Interviewer: The target is a DUF1659 domain-containing protein from Veillonella: MADATVKEVVKIQIRLDLGDKKVKSINIGNVNPELGNADFEEVGQVMANLCAYPYKDVVRVETTTMTPQA

The starting design is an 84-residue minibinder: GPEELTVETVADPNGNETPTIYYGPPPEPEGPDNVDIEADPAAFMRVRMSTNSEAEVRRKVRKNERTLDKLLRGKESFAPVLNQ

A model of the two together, with the target as the first chain:
Amino acid sequence: MADATVKEVVKIQIRLDLGDKKVKSINIGNVNPELGNADFEEVGQVMANLCAYPYKDVVRVETTTMTPQA
Amino acid sequence: GPEELTVETVADPNGNETPTIYYGPPPEPEGPDNVDIEADPAAFMRVRMSTNSEAEVRRKVRKNERTLDKLLRGKESFAPVLNQ
């Protein structure tokens, strides 16, 4: 394999507390990768208010995809 | 040709990172709670809300526009979505 294409994408997963140890997850993909954890926390709290569920946390997911050349 | 290789790194709220390797495309979740903010920012308005009406969602998004705009790259804004 001589070369590979690399693609990097950032997603956040905002988790909301539904009670009884149940969680609602809202996934926002292709977000600005330059944001820090404080920014994601602020967004997560806004999303909890929009959905009328208590905020739990936010998870950052980075995906790196390597596609080999044929 | 050879299959795709994807490393998905999940950072928990404490910053601990856990990698997962997929050989081939990882499954993509579907439904209204999954938004590609670059491709379809209007999908953000369709996230399932528990009790809020569309009017309440628009009001809250407008109230928090500065914070939500951080998700977007460059000088893009939620203003076009709010004015639809």

Where do they meet?

Designer: The binder's first strand pairs with the target strand spanning R60 to M66, and its third pairs around target N27 and G29. Its helices cover a hydrophobic patch including target I28, V43, V46 and L50, beside acidic D39 and E42. All structures and binding effects here are computed, with nothing measured experimentally.

Interviewer: Call the best design at each stage the parent sequence. Binder helix residues V47 and L68 touch target I26 and V46, respectively. Does V47S with L68V improve or spoil binding?

Designer: It is predicted to spoil it badly. No reliable pose emerges, so there are no new contacts to interpret. Both replacements remove nonpolar bulk, which may undermine the packing.

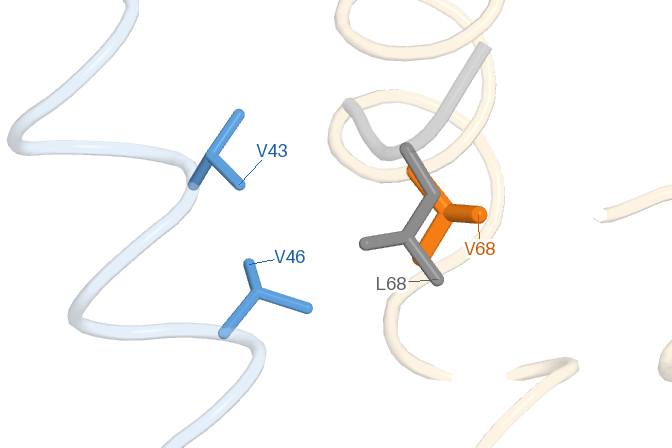
L68V near target V43 and V46, with the old side chain gray, the new one orange and target residues blue. Here and below, any dashes link polar atoms that lie close in one sampled model; the text follows the consensus of the predictions, so the two can differ.

Interviewer: Binder loop residue E3 only grazes target P68. Is E3F a gain, a loss or neutral?

Designer: Neutral, by prediction. The ring merely brushes target M66 and P68, probably burying too little surface to matter.

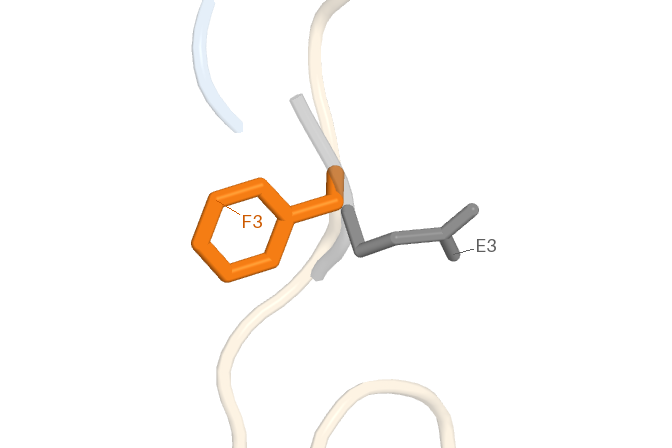
E3F, with no target residue close enough to draw.

Interviewer: Binder A11 pairs its backbone with target R60, and binder L68 touches target V46. Is the A11I, L68I mutant a better binder?

Designer: Yes, it is predicted to be, and it becomes the parent sequence. Both contacts persist, and I11 also rests against target R60 and E62. Isoleucine suits strands and may cover those side chains' nonpolar stems, though this pair alone cannot assign credit.

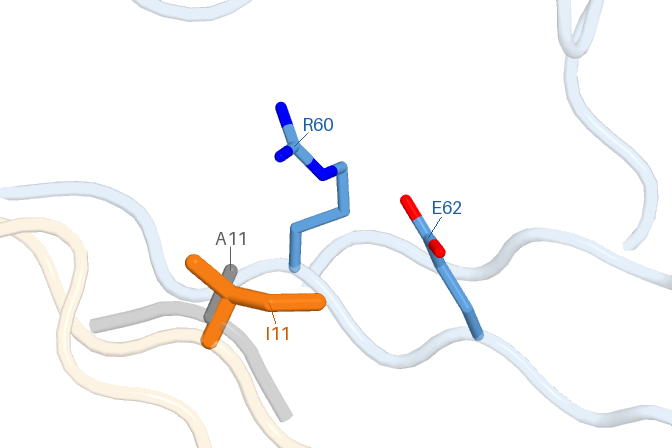
A11I beside target R60 and E62.

Interviewer: Binder L5 pairs with target M66, and N64 in the second helix touches target V46. Do L5V and N64D together help or hurt?

Designer: They seem to do neither in the predictions, so neither is kept. V5 retains the pairing and adds packing against target M66, while D64 still meets target V46.

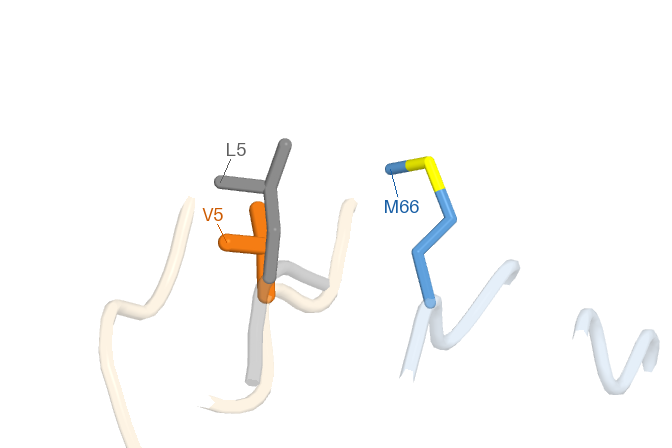
L5V beside target M66.

Interviewer: Binder I11 lies against target R60 and E62. I37, in the third strand, touches target I28 and V31 and pairs with G29. How would you label I11Y with I37N?

Designer: A predicted loss. Y11 keeps its contacts and adds a hydrogen bond to target E62, but binder N37 loses the packing and pairing. A polar group facing hydrophobic residues is a plausible cause, though it is not isolated.

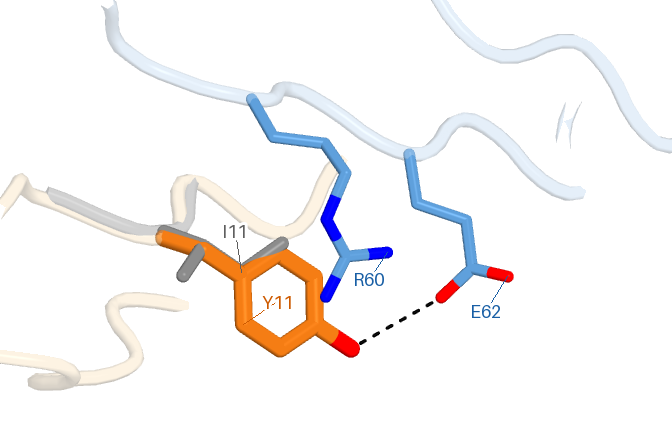
I11Y beside target R60 and E62.

Interviewer: Binder loop residue P2 touches target P68 and A70. T67, in the second helix, hydrogen-bonds to target E42 and touches V43 and V46. Does P2V with T67D beat the parent sequence?

Designer: No, it is a poorer binder as modelled. V2 still reaches target P68, but D67 has no lasting contact and the pose shifts. Repulsion from target E42 may contribute.

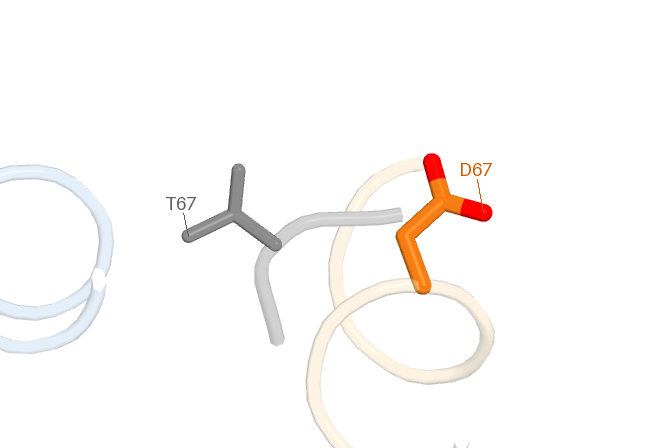
T67D, with the old binder laid onto the new pose and no target residue close enough to draw.

Interviewer: Binder L5 still pairs with target M66. Does L5V alone improve or spoil binding?

Designer: Neither, computationally. Its added packing on target M66 brings no clear benefit. This also suggests that N64D is tolerated.

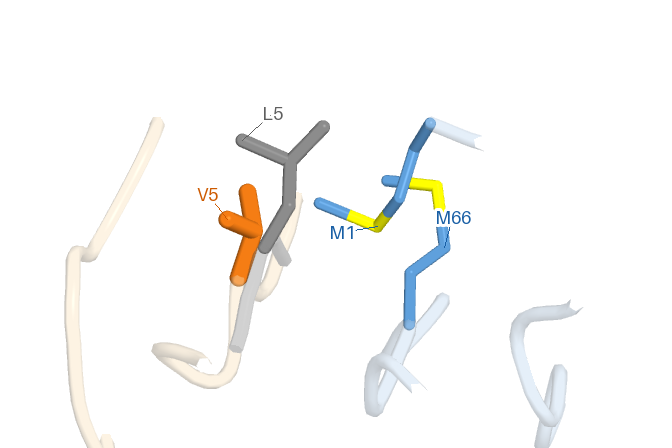
L5V with target M1 and M66.

Interviewer: Binder I68 sits against target V46. Is the reversal I68L a gain, a loss or neutral?

Designer: Predicted neutral, so I68 stays. Leucine touches the same residue, which points to A11I as the source of the earlier gain.

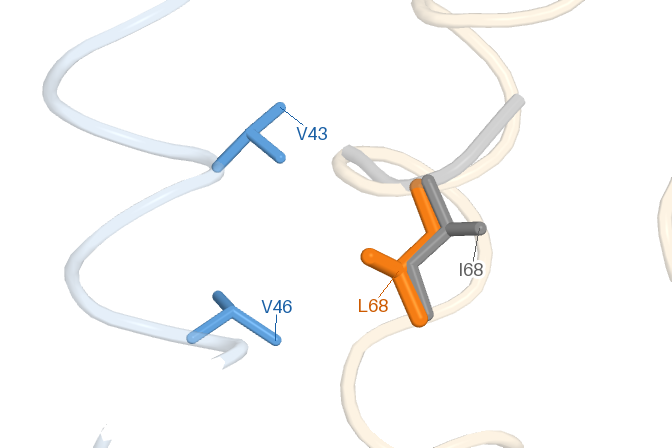
I68L near target V43 and V46.

Interviewer: M49, in the binder's first helix, touches target K24, C51 and Y53. Is the M49I mutant a better binder?

Designer: No, it is predicted to be on par with the parent sequence. I49 meets target I26 and C51, and nearby backbone pairing moves toward target S25, apparently an even trade.

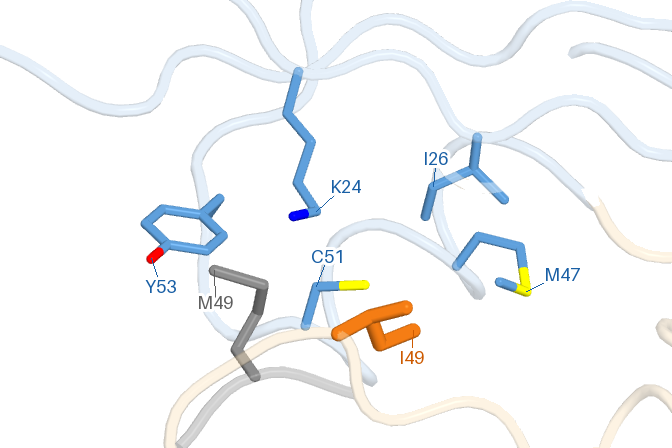
M49I among target K24, I26, M47, C51 and Y53.

Interviewer: In the binder's second helix, K70 touches target L35 and forms salt bridges with D39 and E42. Binder L71 contacts target I28, V31 and V43 and bonds to the N32 backbone. Do K70M and L71F help or hurt?

Designer: Together they hurt predicted binding. M70 makes no stable contact, while F71 touches target V31, L35 and V43 without the backbone bond. Lost charge pairing, the bulkier ring or both could be responsible.

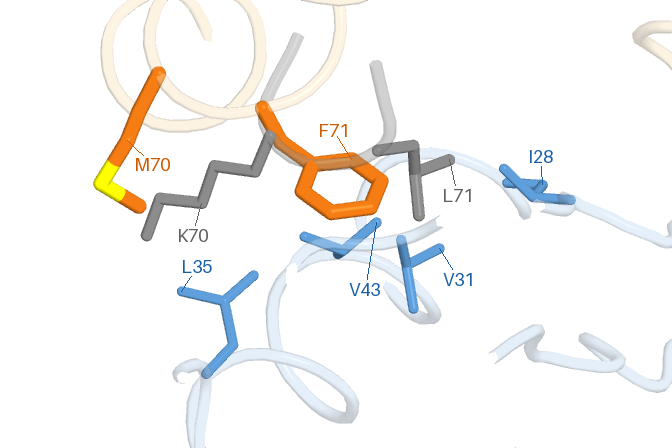
L71F and K70M with target I28, V31, L35 and V43, the old binder laid onto the new pose.

Interviewer: Binder loop residue P13 rests on target D57 and V59. What label does P13D get?

Designer: Neutral, as computed. D13 sits near the like charge of target D57, and the contacts do not explain why that is tolerated.

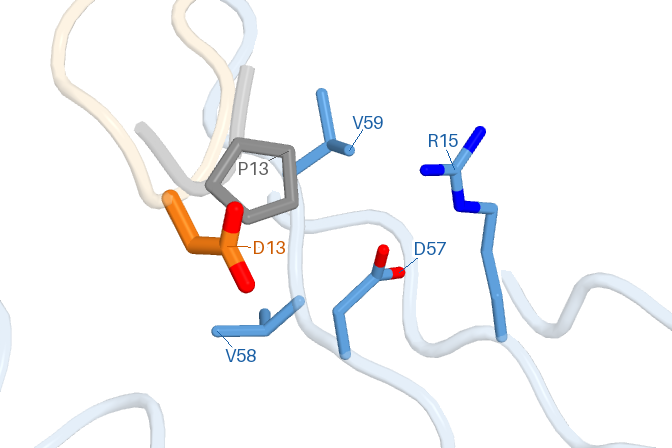
P13D near target R15, D57, V58 and V59.

Interviewer: R48, in the binder's first helix, has no consistent target contact. Does R48A make a better binder?

Designer: Yes, by prediction, and it joins the parent sequence. A48 nestles against target L50, and binder T51 gains contacts with target A52 and Y53. Removing a long, charged side chain probably lets the helix settle onto this nonpolar surface.

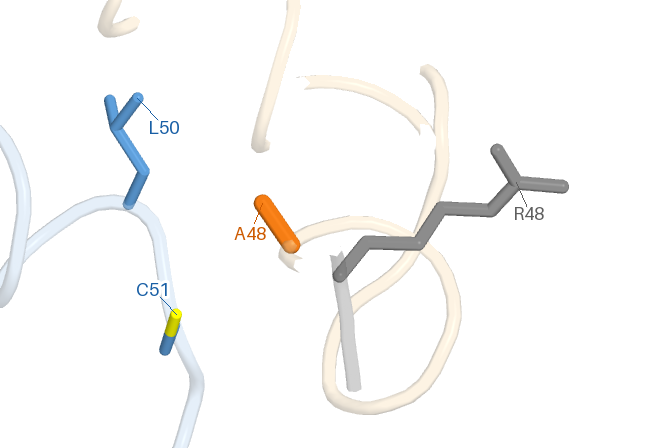
R48A beside target L50 and C51.

Interviewer: Binder strand residue T9 pairs with target E62, while binder K70 bridges to target D39 and E42. Does T9Q with K70T improve or spoil binding?

Designer: It is expected to spoil it. Q9 keeps the pairing, but T70 exchanges the salt bridges for a backbone hydrogen bond to target N32. Both mutants lacking K70 fare worse, suggesting its charge matters, although each carries another replacement.

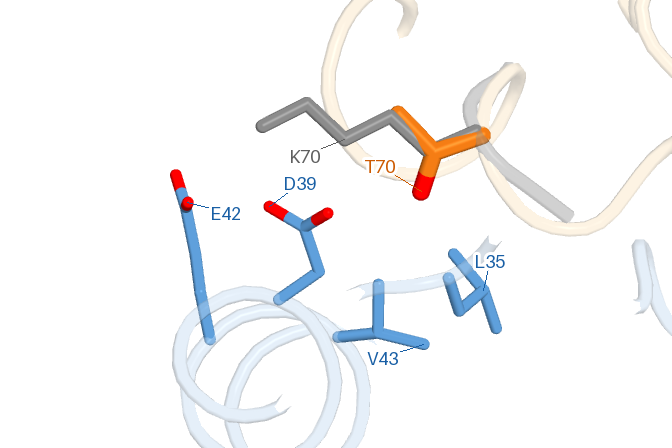
K70T with target L35, D39, E42 and V43.

Interviewer: Binder I11 touches target R60 and E62, and F44 in the first helix covers target I26, I28, M47 and L50. Is I11L with F44I a gain, a loss or neutral?

Designer: A predicted gain, and both carry forward. L11 reaches target N37, F40 and R60, while I44 keeps target I28 and M47. Pairing around the third strand shifts toward target S25, so the smaller residue at 44 may let the binder seat differently.

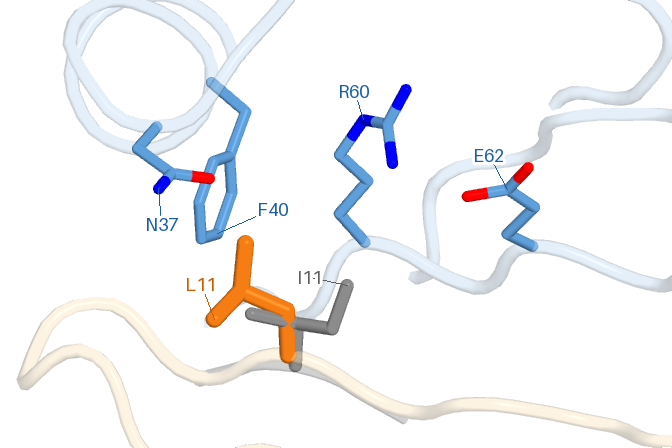
I11L among target N37, F40, R60 and E62.

Interviewer: Binder strand residue V7 pairs with target T64, and binder loop residue L72 makes a backbone hydrogen bond to target N32. Is the V7L, L72H mutant better than the parent sequence?

Designer: No, its predicted binding is poorer. L7 keeps the pairing, but H72 only skims target N32. That lost bond or leucine's lower strand preference might explain it.

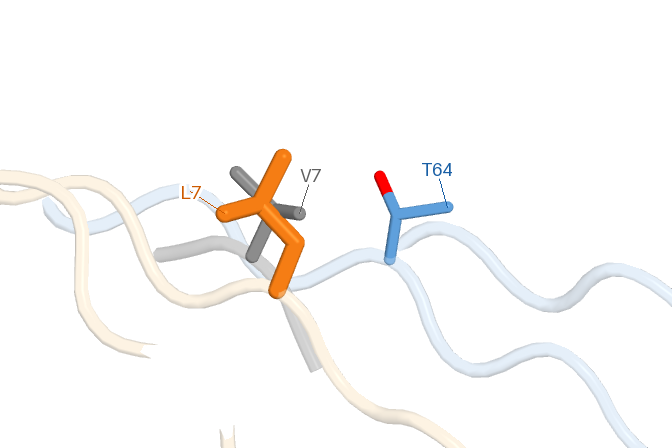
V7L beside target T64.

Interviewer: Binder L5 now both pairs with and leans on target M66, and binder L11 touches target N37, F40 and R60. Do L5V and L11I improve or spoil binding?

Designer: They seem to do neither in the model. V5 retains its contacts, and I11 packs against target E62 instead. With L5V neutral earlier, this hints that F44I drives the preceding gain.

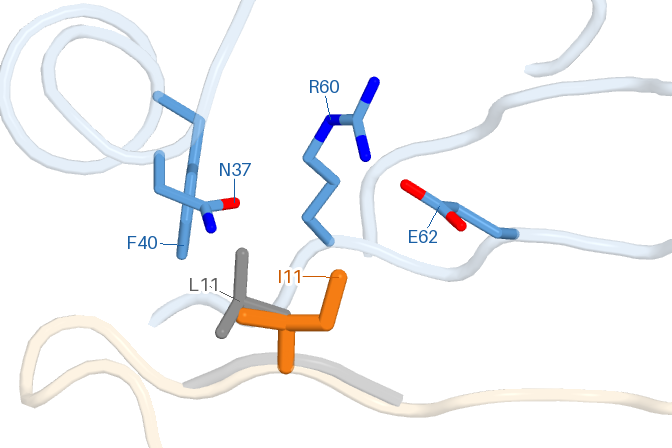
L11I among target N37, F40, R60 and E62.

Interviewer: Which design comes out best overall?

Designer: The mutant carrying A11L, F44I, R48A and L68I, predicted to bind far better than the start: GPEELTVETVLDPNGNETPTIYYGPPPEPEGPDNVDIEADPAAIMRVAMSTNSEAEVRRKVRKNERTIDKLLRGKESFAPVLNQ

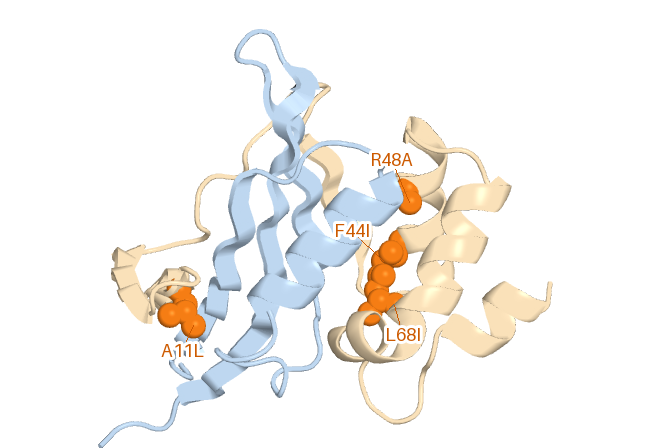
The final complex, with the target pale blue, the binder pale orange and side chains that differ from the start as orange spheres.

Interviewer: What does this target want from a binder?

Designer: The predictions favor backbone pairing along both target strands, R60 to M66 and S25 to G29, with nonpolar side chains over the hydrophobic patch. On the binder, that means leucine or isoleucine at 11 and 68, alanine at 48 and probably isoleucine at 44, while retaining I37, V47 and L71. At the target's acidic edge, they favor binder T67 for hydrogen bonding and K70 for charge pairing.

Binder positions 3, 5, 13, 49 and 64 tolerate the replacements tried. The predictions argue against polar residues at 37 or 47, negative charge at 67, losing the positive charge at 70, and disturbing the backbone bonds from 71 and 72 to target N32. Each of those cautions is an inference from paired replacements.